# Reading a nanobody interface on an acyl-CoA synthetase

A methionine lies on a strand of this site, offering a flexible, nonpolar side chain among charged neighbours. The target is an acyl-CoA synthetase from Alphaproteobacteria, possibly just one domain of it, and the binder is a nanobody. All structures and outcomes here come from computer prediction, with no laboratory measurement behind them.

Target sequence: MAKLHELAKVIRSKNAGALLLTLDIMFDNEEAYRTVFDSGVLSPRKIASLYNLSDNQVEIIAFEVALAIKITIPRHTTAGSPGDSDVYGAQQHAPLLDLEITSG

Starting nanobody: QVQLVESGGGSVQAGGSLRLSCAASGNVFDLAFMGWFRQGPGKEREGVASILTALGRTYYTDSVKGRFTISQDNAKNTIYLQMNSLKPEDTAMYFCAGLDDLVSYPLRPENYAYWGRGTQVTVSS

In silico complex, binder last:
């Protein structure tokens, strides 16, 4: 059993416009990528639970050539608005770091 | 915005070598891929090599594998293309490009958002 940050080489977030965030999970080898992808843990249901969203607000796309997984979700705070503590959306990936990966 | 400036083009005899450089400035942390593309006379722009900047993973079109090497210097926000064993068929305008998203086809020019002005490479027989 491993945590996501132990298998992924890069975990980062960024804005996709003012209303959305992307969370990029990148692997430096195919074995780590397959372990995480095939586990099924990165699902709309799990991501929605971590971010207080509905399942239908979560989009997950895998890029096998890049050994990467992209997750797109809405921001709770519009980028650059008065309540926004992370204008560039670069610090939103923390809930993913300790996500446990179980090979079922 | 990202600005890309190429340098290092020139004329060389077949079998020779050249090294291209591309310096990126602006919002460079947004880039997922950077790459080299080329356009020969009367031809469409084609992918040559690209790099996934966060991890340094590289991609090459078949015609340059074993001869060209893309690399990066993250401290300088710069990518390079080392071109060895050059052939007359490599003659083209070479463009640096950047892409701020993950894609399945990192050698497809239509996926790239930011482009340099290009640097000419001419290989004589």
């Amino acid at each position: 059993m491993a945590k996501l940050h132990e298998l992924a080489k890069v975990i980062r977030s960024k804005n996709a416009g003012a209303l959305l965030l992307t969370l990029d999970i990148m692997f430096d080898n195919e074995e780590a990528y397959r372990t995480v992808f095939d586990s099924g843990v990165l699902s709309p249901r799990k991501i929605a639970s971590l971010y207080n969203l509905s399942d239908n607000q979560v989009e997950i796309i895998a890029f096998e050539v890049a050994l990467a997984i992209k997750i797109t979700i809405p921001r709770h705070t519009t980028a650059g608005s008065p309540g926004d503590s992370d204008v560039y959306g670069a610090q939103q990936h923390a809930p993913l770091l300790d996500l446990e990966i179980t090979s079922g | 915005q990202v600005q890309l400036v190429e340098s290092g083009g020139g004329s060389v005899q077949a079998g020779g070598s050249l090294r291209l450089s591309c310096a990126a400035s602006g919002n460079v942390f947004d880039l997922a891929f950077m790459g080299w593309f080329r356009q020969g006379p009367g031809k469409e722009r084609e992918g040559v090599a690209s790099i996934l900047t966060a991890l340094g993973r590289t991609y090459y079109t078949d015609s340059v594998k074993g001869r060209f090497t893309i690399s990066q210097d993250n401290a300088k926000n710069t990518i390079y293309l080392q071109m060895n064993s050059l052939k007359p068929e490599d003659t083209a305008m070479y463009f640096c490009a950047g892409l701020d998203d993950l894609v399945s086809y990192p050698l497809r020019p239509e996926n790239y958002a930011y482009w340099g002005r290009g640097t000419q490479v001419t290989v004589s027989s």

Residues are numbered sequentially along each chain, not by an antibody scheme. Substitutions are always in the binder. Each variant is built on and compared with the working design, the best one so far.

## R57V and D101Y

Q: Binder Arg57 in CDR2 hydrogen-bonds to the backbone of target Phe27 and Ala66 and rests against Leu67. Binder Asp101 in CDR3 forms a salt bridge with target Lys70. What do valine and tyrosine do in their places?

A: The modelled interface deteriorates sharply, and no reliable pose emerges. Valine's side chain cannot donate hydrogen bonds and tyrosine lacks the negative charge, so either loss could be responsible.

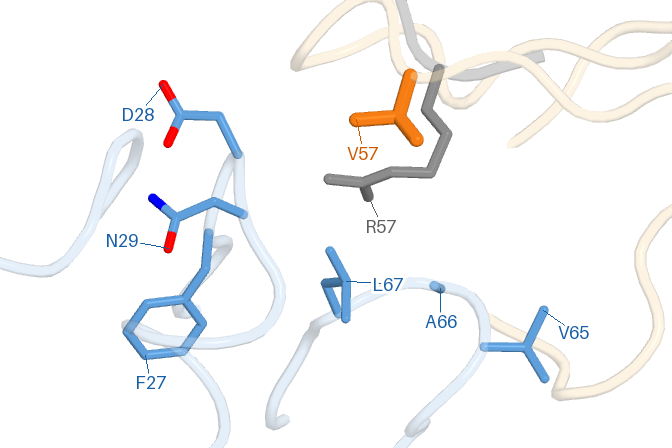
R57V near target Phe27, Ala66 and Leu67, with the old side chain gray, the new one orange and target residues blue. These views use one predicted model apiece and draw its polar contacts as dashes; the text goes by what most predictions agree on, which may be fewer bonds.

## L55M

Q: Binder Leu55 in CDR2 lies against target Lys9, Met26 and Phe27. How does methionine compare?

A: Computed binding goes up greatly, and this becomes the working design. Met55 keeps Lys9 and Met26, leaves Phe27 and reaches Val10 and Asp28, while binder Leu52 settles against target Met26. The longer, unbranched chain probably follows this surface more closely.

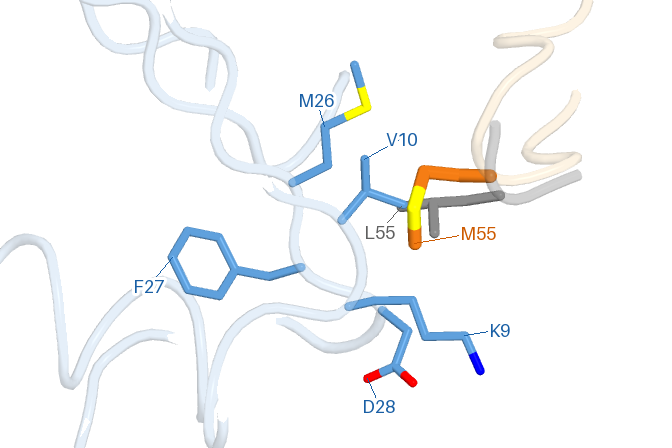
L55M with target Lys9, Val10, Met26, Phe27 and Asp28.

## S104V

Q: Binder Ser104 in CDR3 only grazes target Phe63 and Val65. What happens with valine?

A: The substitution is predicted to impair binding severely. Val104 does pack against Phe63, so added contact fails to explain the result. A branched, nonpolar residue may suit this part of the loop poorly.

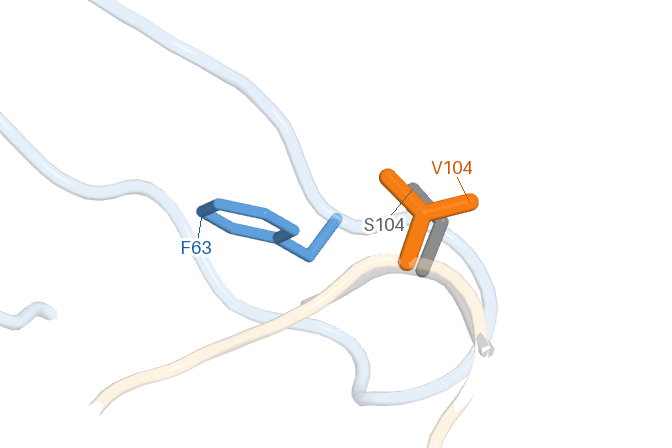
S104V beside target Phe63.

## R57G, D100V and S104N

Q: Binder Arg57 bonds to the target backbone, the backbone of binder Asp100 hydrogen-bonds to target Lys14, and binder Ser104 makes only light contact. How do glycine, valine and asparagine fare together?

A: Computed binding drops steeply, and the nanobody cannot be placed with confidence. Losing the arginine side chain is a plausible cause, but the three effects cannot be separated.

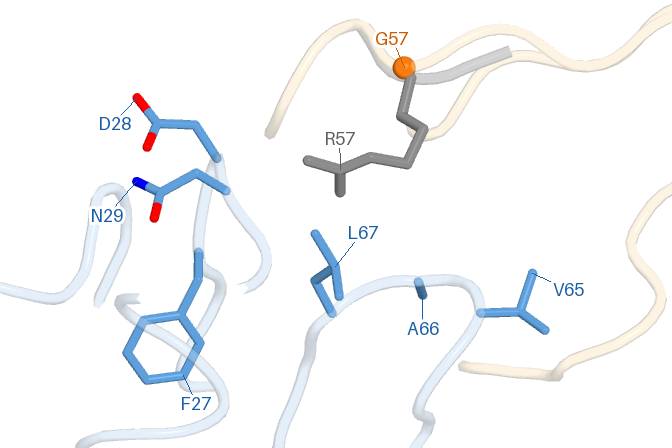
R57G near target Phe27, Ala66 and Leu67.

## A54Q, R57I and V103I

Q: In the binder, Ala54 touches target Met26, Arg57 bonds to target Phe27 and Ala66, and Val103 skims target Phe63. What follows from glutamine at 54 and isoleucine at the other two?

A: The modelled interface deteriorates. Gln54 still meets Met26, and Ile103 brushes Phe63 and Val65. Ile57 retains Leu67 but loses the hydrogen bonds, and binder Pro106 leaves target Val65. Nonpolar contact at 57 may be a poor replacement for those bonds.

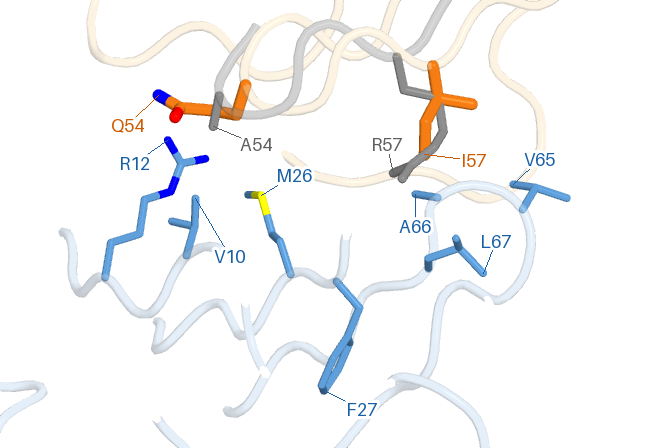
R57I and A54Q with target Met26, Phe27, Ala66 and Leu67.

## L102I

Q: Binder Leu102 in CDR3 nestles against target Asp24, Phe63 and Ala68. What does its isomer do?

A: Computed binding goes down. Ile102 keeps those partners and adds Met26, but binder Pro106 loses target Val65. Branching closer to the backbone may shift the loop.

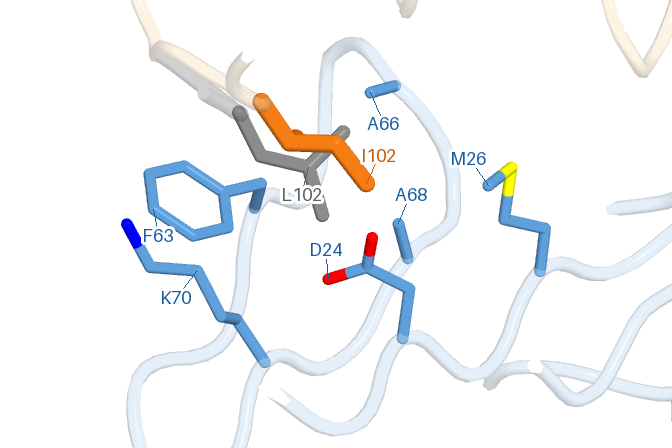
L102I among target Asp24, Met26, Phe63 and Ala68.

## L102R and V103I

Q: Binder Leu102 sits on target Asp24, Phe63 and Ala68, while binder Val103 scarcely reaches Phe63. What is the effect of arginine and isoleucine?

A: The pair is predicted to impair binding heavily, leaving no trustworthy pose. Although Asp24 is nearby, a long cation probably fits badly in a largely nonpolar spot close to target Lys70.

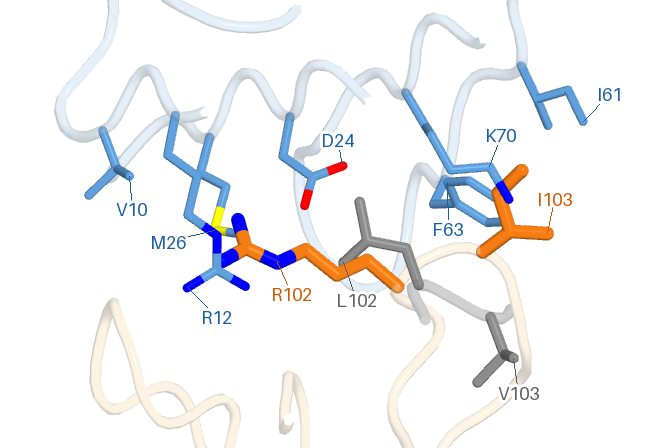
L102R and V103I laid onto the earlier design's pose, near target Asp24, Phe63 and Lys70.

## D100V and D101P

Q: Binder Asp100 bonds through its backbone to target Lys14, and binder Asp101 pairs with target Lys70. How does the interface respond to valine and proline?

A: The modelled interface deteriorates badly, and its arrangement becomes uncertain. The variant removes negative charge near the lysines, and proline restricts the backbone. Either could matter.

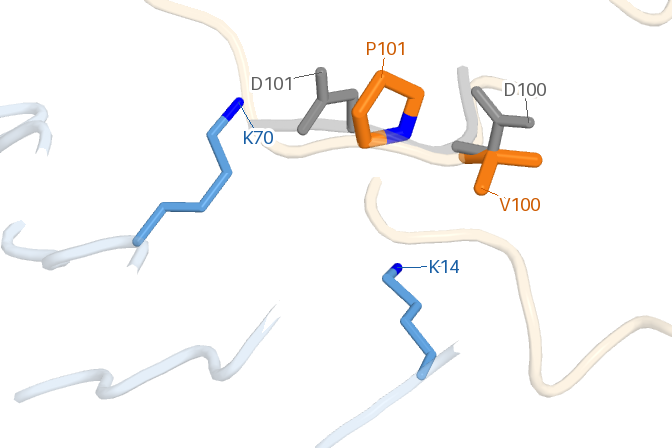
D100V and D101P with target Lys14 and Lys70.

## S104H

Q: Binder Ser104 sits at the fringe of target Phe63 and Val65. What does histidine bring?

A: Computed binding falls. His104 leans on Phe63, but binder Leu102 loses target Asp24. The ring may displace the loop somewhat.

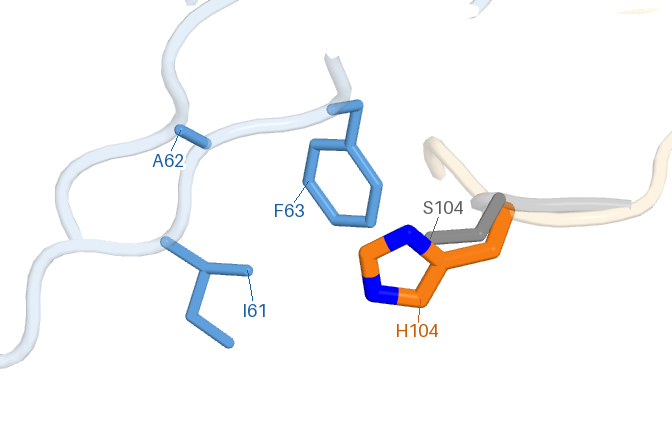
S104H near target Ile61, Ala62 and Phe63.

## F29D and A32Y

Q: In CDR1, binder Phe29 contacts target Ala90, and binder Ala32 hardly touches target Arg12. What comes of aspartate and tyrosine?

A: The modelled interface improves, and both substitutions enter the working design. Asp29 hydrogen-bonds through its backbone to Lys14. Tyr32 lies against Lys14, Asp24 and Met26 and hydrogen-bonds to Asp24. Binder Leu52, Asp100 and Leu102 give up their respective holds on Met26, Lys14 and Asp24. Tyrosine's ring and hydroxyl seem suited to this mixed surface, though neither substitution is tested alone.

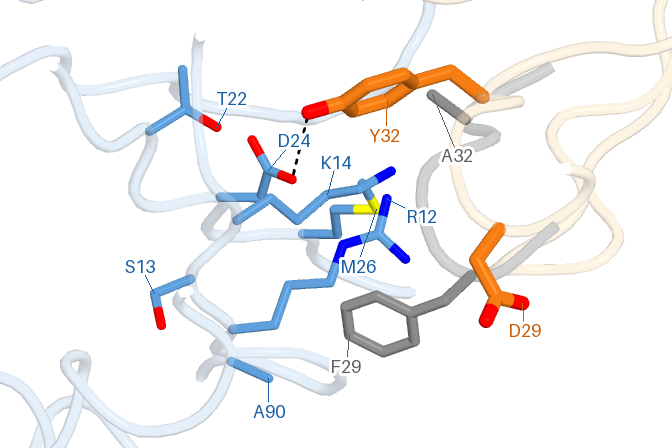
A32Y and F29D with target Arg12, Lys14, Asp24, Met26 and Ala90.

## P106S

Q: Binder Pro106 in CDR3 rests on target Val65. What changes with serine?

A: The variant is predicted to impair binding. Ser106 makes no lasting contact, and binder Tyr59 loses both its packing on Val65 and its hydrogen bond to that residue's backbone. Proline's rigid ring probably helps hold this region together.

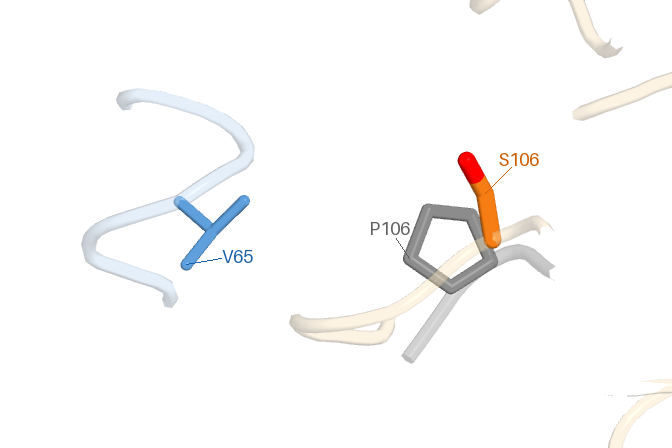
P106S beside target Val65.

## F33M and P106A

Q: Binder Phe33 in CDR1 glances off target Ala66, and binder Pro106 covers target Val65. How do methionine and alanine perform?

A: Computed binding goes far down, with no dependable pose. Losing proline fits the previous result, but Phe33 may also support the binder's loops.

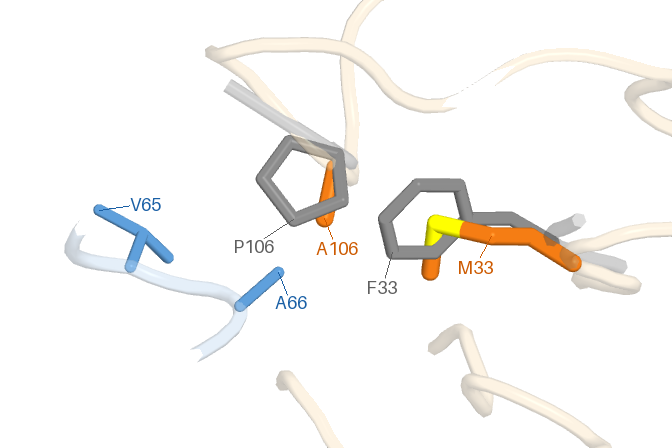
P106A and F33M with target Val65 and Ala66.

## D30S and L102V

Q: Binder Asp30 in CDR1 lightly touches target Lys14, and binder Leu102 now meets target Phe63, Ala68 and Lys70. What do serine and valine do?

A: The modelled interface deteriorates greatly, and the prediction settles on no clear placement. Valine may be too short to fill leucine's space, and the lost charge near Lys14 could contribute.

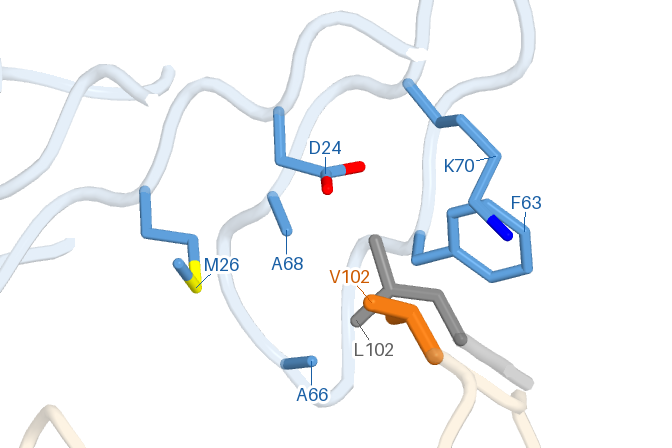
L102V near target Phe63, Ala68 and Lys70.

## D29Q and R57H

Q: Binder Asp29 bonds through its backbone to target Lys14. Binder Arg57 now bonds to the backbone of target Phe27, Asp28 and Ala66 and touches Leu67. What happens with glutamine and histidine?

A: Computed binding holds about level, and the working design stays unchanged. Gln29 only grazes Lys14. His57 keeps the bond to Phe27 and packs against Asp28 and Leu67. Unlike valine, glycine or isoleucine, histidine has a side chain that can donate a hydrogen bond, which may explain the tolerance.

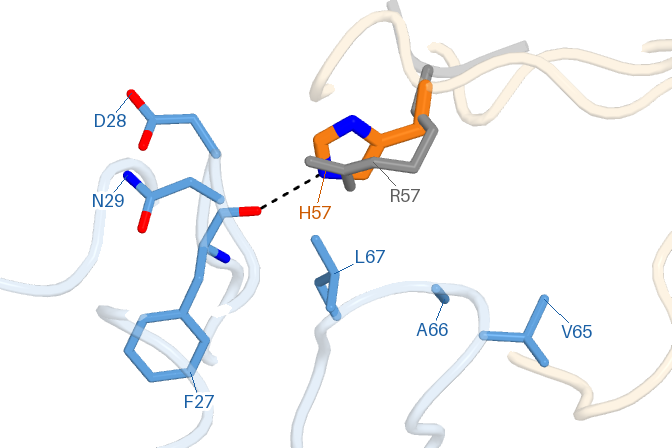
R57H with target Phe27, Asp28, Ala66 and Leu67.

## V103T, S104N and A113Q

Q: In CDR3, binder Val103 skims target Phe63, binder Ser104 skims Phe63 and Val65, and binder Ala113 has no steady partner. What results from threonine, asparagine and glutamine?

A: The trio is predicted to improve binding and joins the working design. Asn104 packs against Phe63 and Val65 and hydrogen-bonds to the backbone of Glu64 and Val65. Thr103 brushes Phe63 and Ala66, while Gln113 has no lasting contact. The new amide bonds are a plausible reason, but Asn104 is never isolated, and its earlier failure came alongside R57G and D100V.

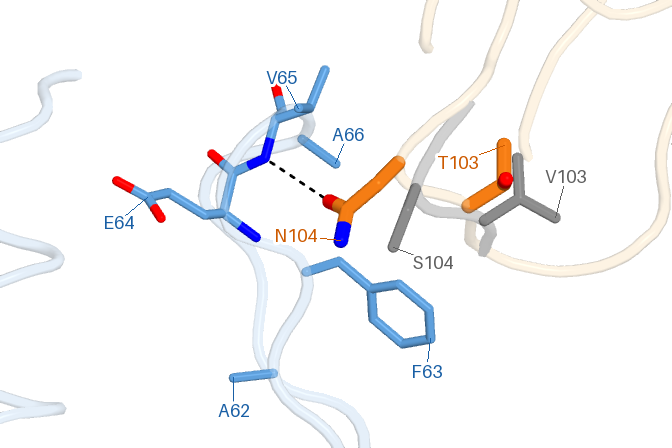
S104N and V103T with target Phe63, Glu64, Val65 and Ala66.

## L52E, L102I and N104S

Q: Binder Leu52 in CDR2 lightly touches target Met26 and Ala66, binder Leu102 rests on target Phe63 and Ala68, and binder Asn104 bonds to target Glu64 and Val65. How do glutamate, isoleucine and serine fare?

A: Computed binding goes down sharply. Glu52 grazes Met26, Ile102 shifts to Ala66, Ala68 and Lys70, and Ser104 loses the hydrogen bonds. Binder Thr103 gains target Ile61, Phe63 and Lys70, but binder Tyr32 and Ala54 leave Met26, and binder Pro106 leaves Val65. These losses probably outweigh the gains.

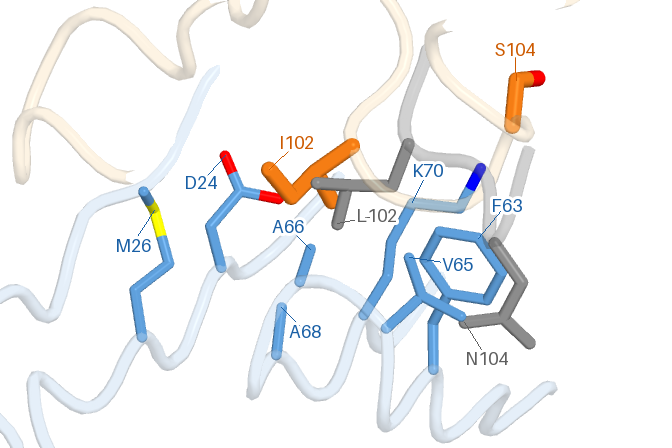
L102I and N104S with target Phe63, Val65, Ala66, Ala68 and Lys70.

## The final design

The best design carries F29D, A32Y, L55M, V103T, S104N and A113Q. Its modelled interface is confident, and its computed binding is far above that of the start.

Final nanobody: QVQLVESGGGSVQAGGSLRLSCAASGNVDDLYFMGWFRQGPGKEREGVASILTAMGRTYYTDSVKGRFTISQDNAKNTIYLQMNSLKPEDTAMYFCAGLDDLTNYPLRPENYQYWGRGTQVTVSS

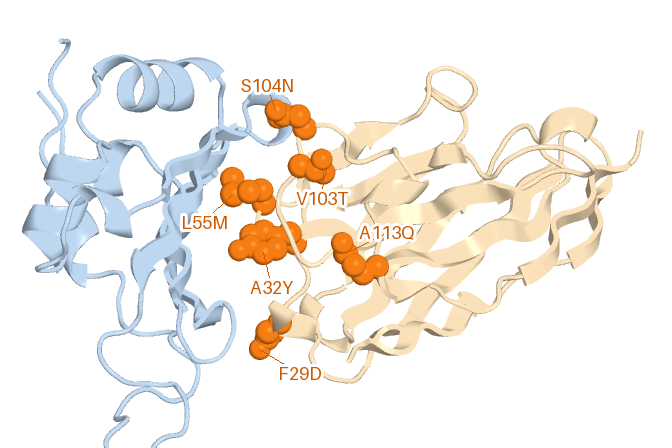
The final complex, with the target pale blue, the binder pale orange and side chains that differ from the start as orange spheres.

## What this target wants

Around target Met26, the predictions favor a flexible methionine at binder position 55, with alanine at 54 and a tyrosine at 32 that also bonds to target Asp24. Near target Phe63 and Val65, they favor leucine at 102 and proline at 106.

The target's exposed backbone appears to want hydrogen-bond partners: arginine or perhaps histidine at binder position 57, tyrosine at 59 and asparagine at 104. Binder Asp101 pairs with target Lys70, and the backbone of binder Asp29 meets target Lys14, although several of these preferences rest on combined substitutions or contacts alone.

The predictions argue against nonpolar residues or glycine at 57, valine or histidine at 104, and replacing Leu102, Pro106 or the aspartates at 100 and 101. Extra contact in one place is a poor guide when it loosens the hold on target Met26 or Val65.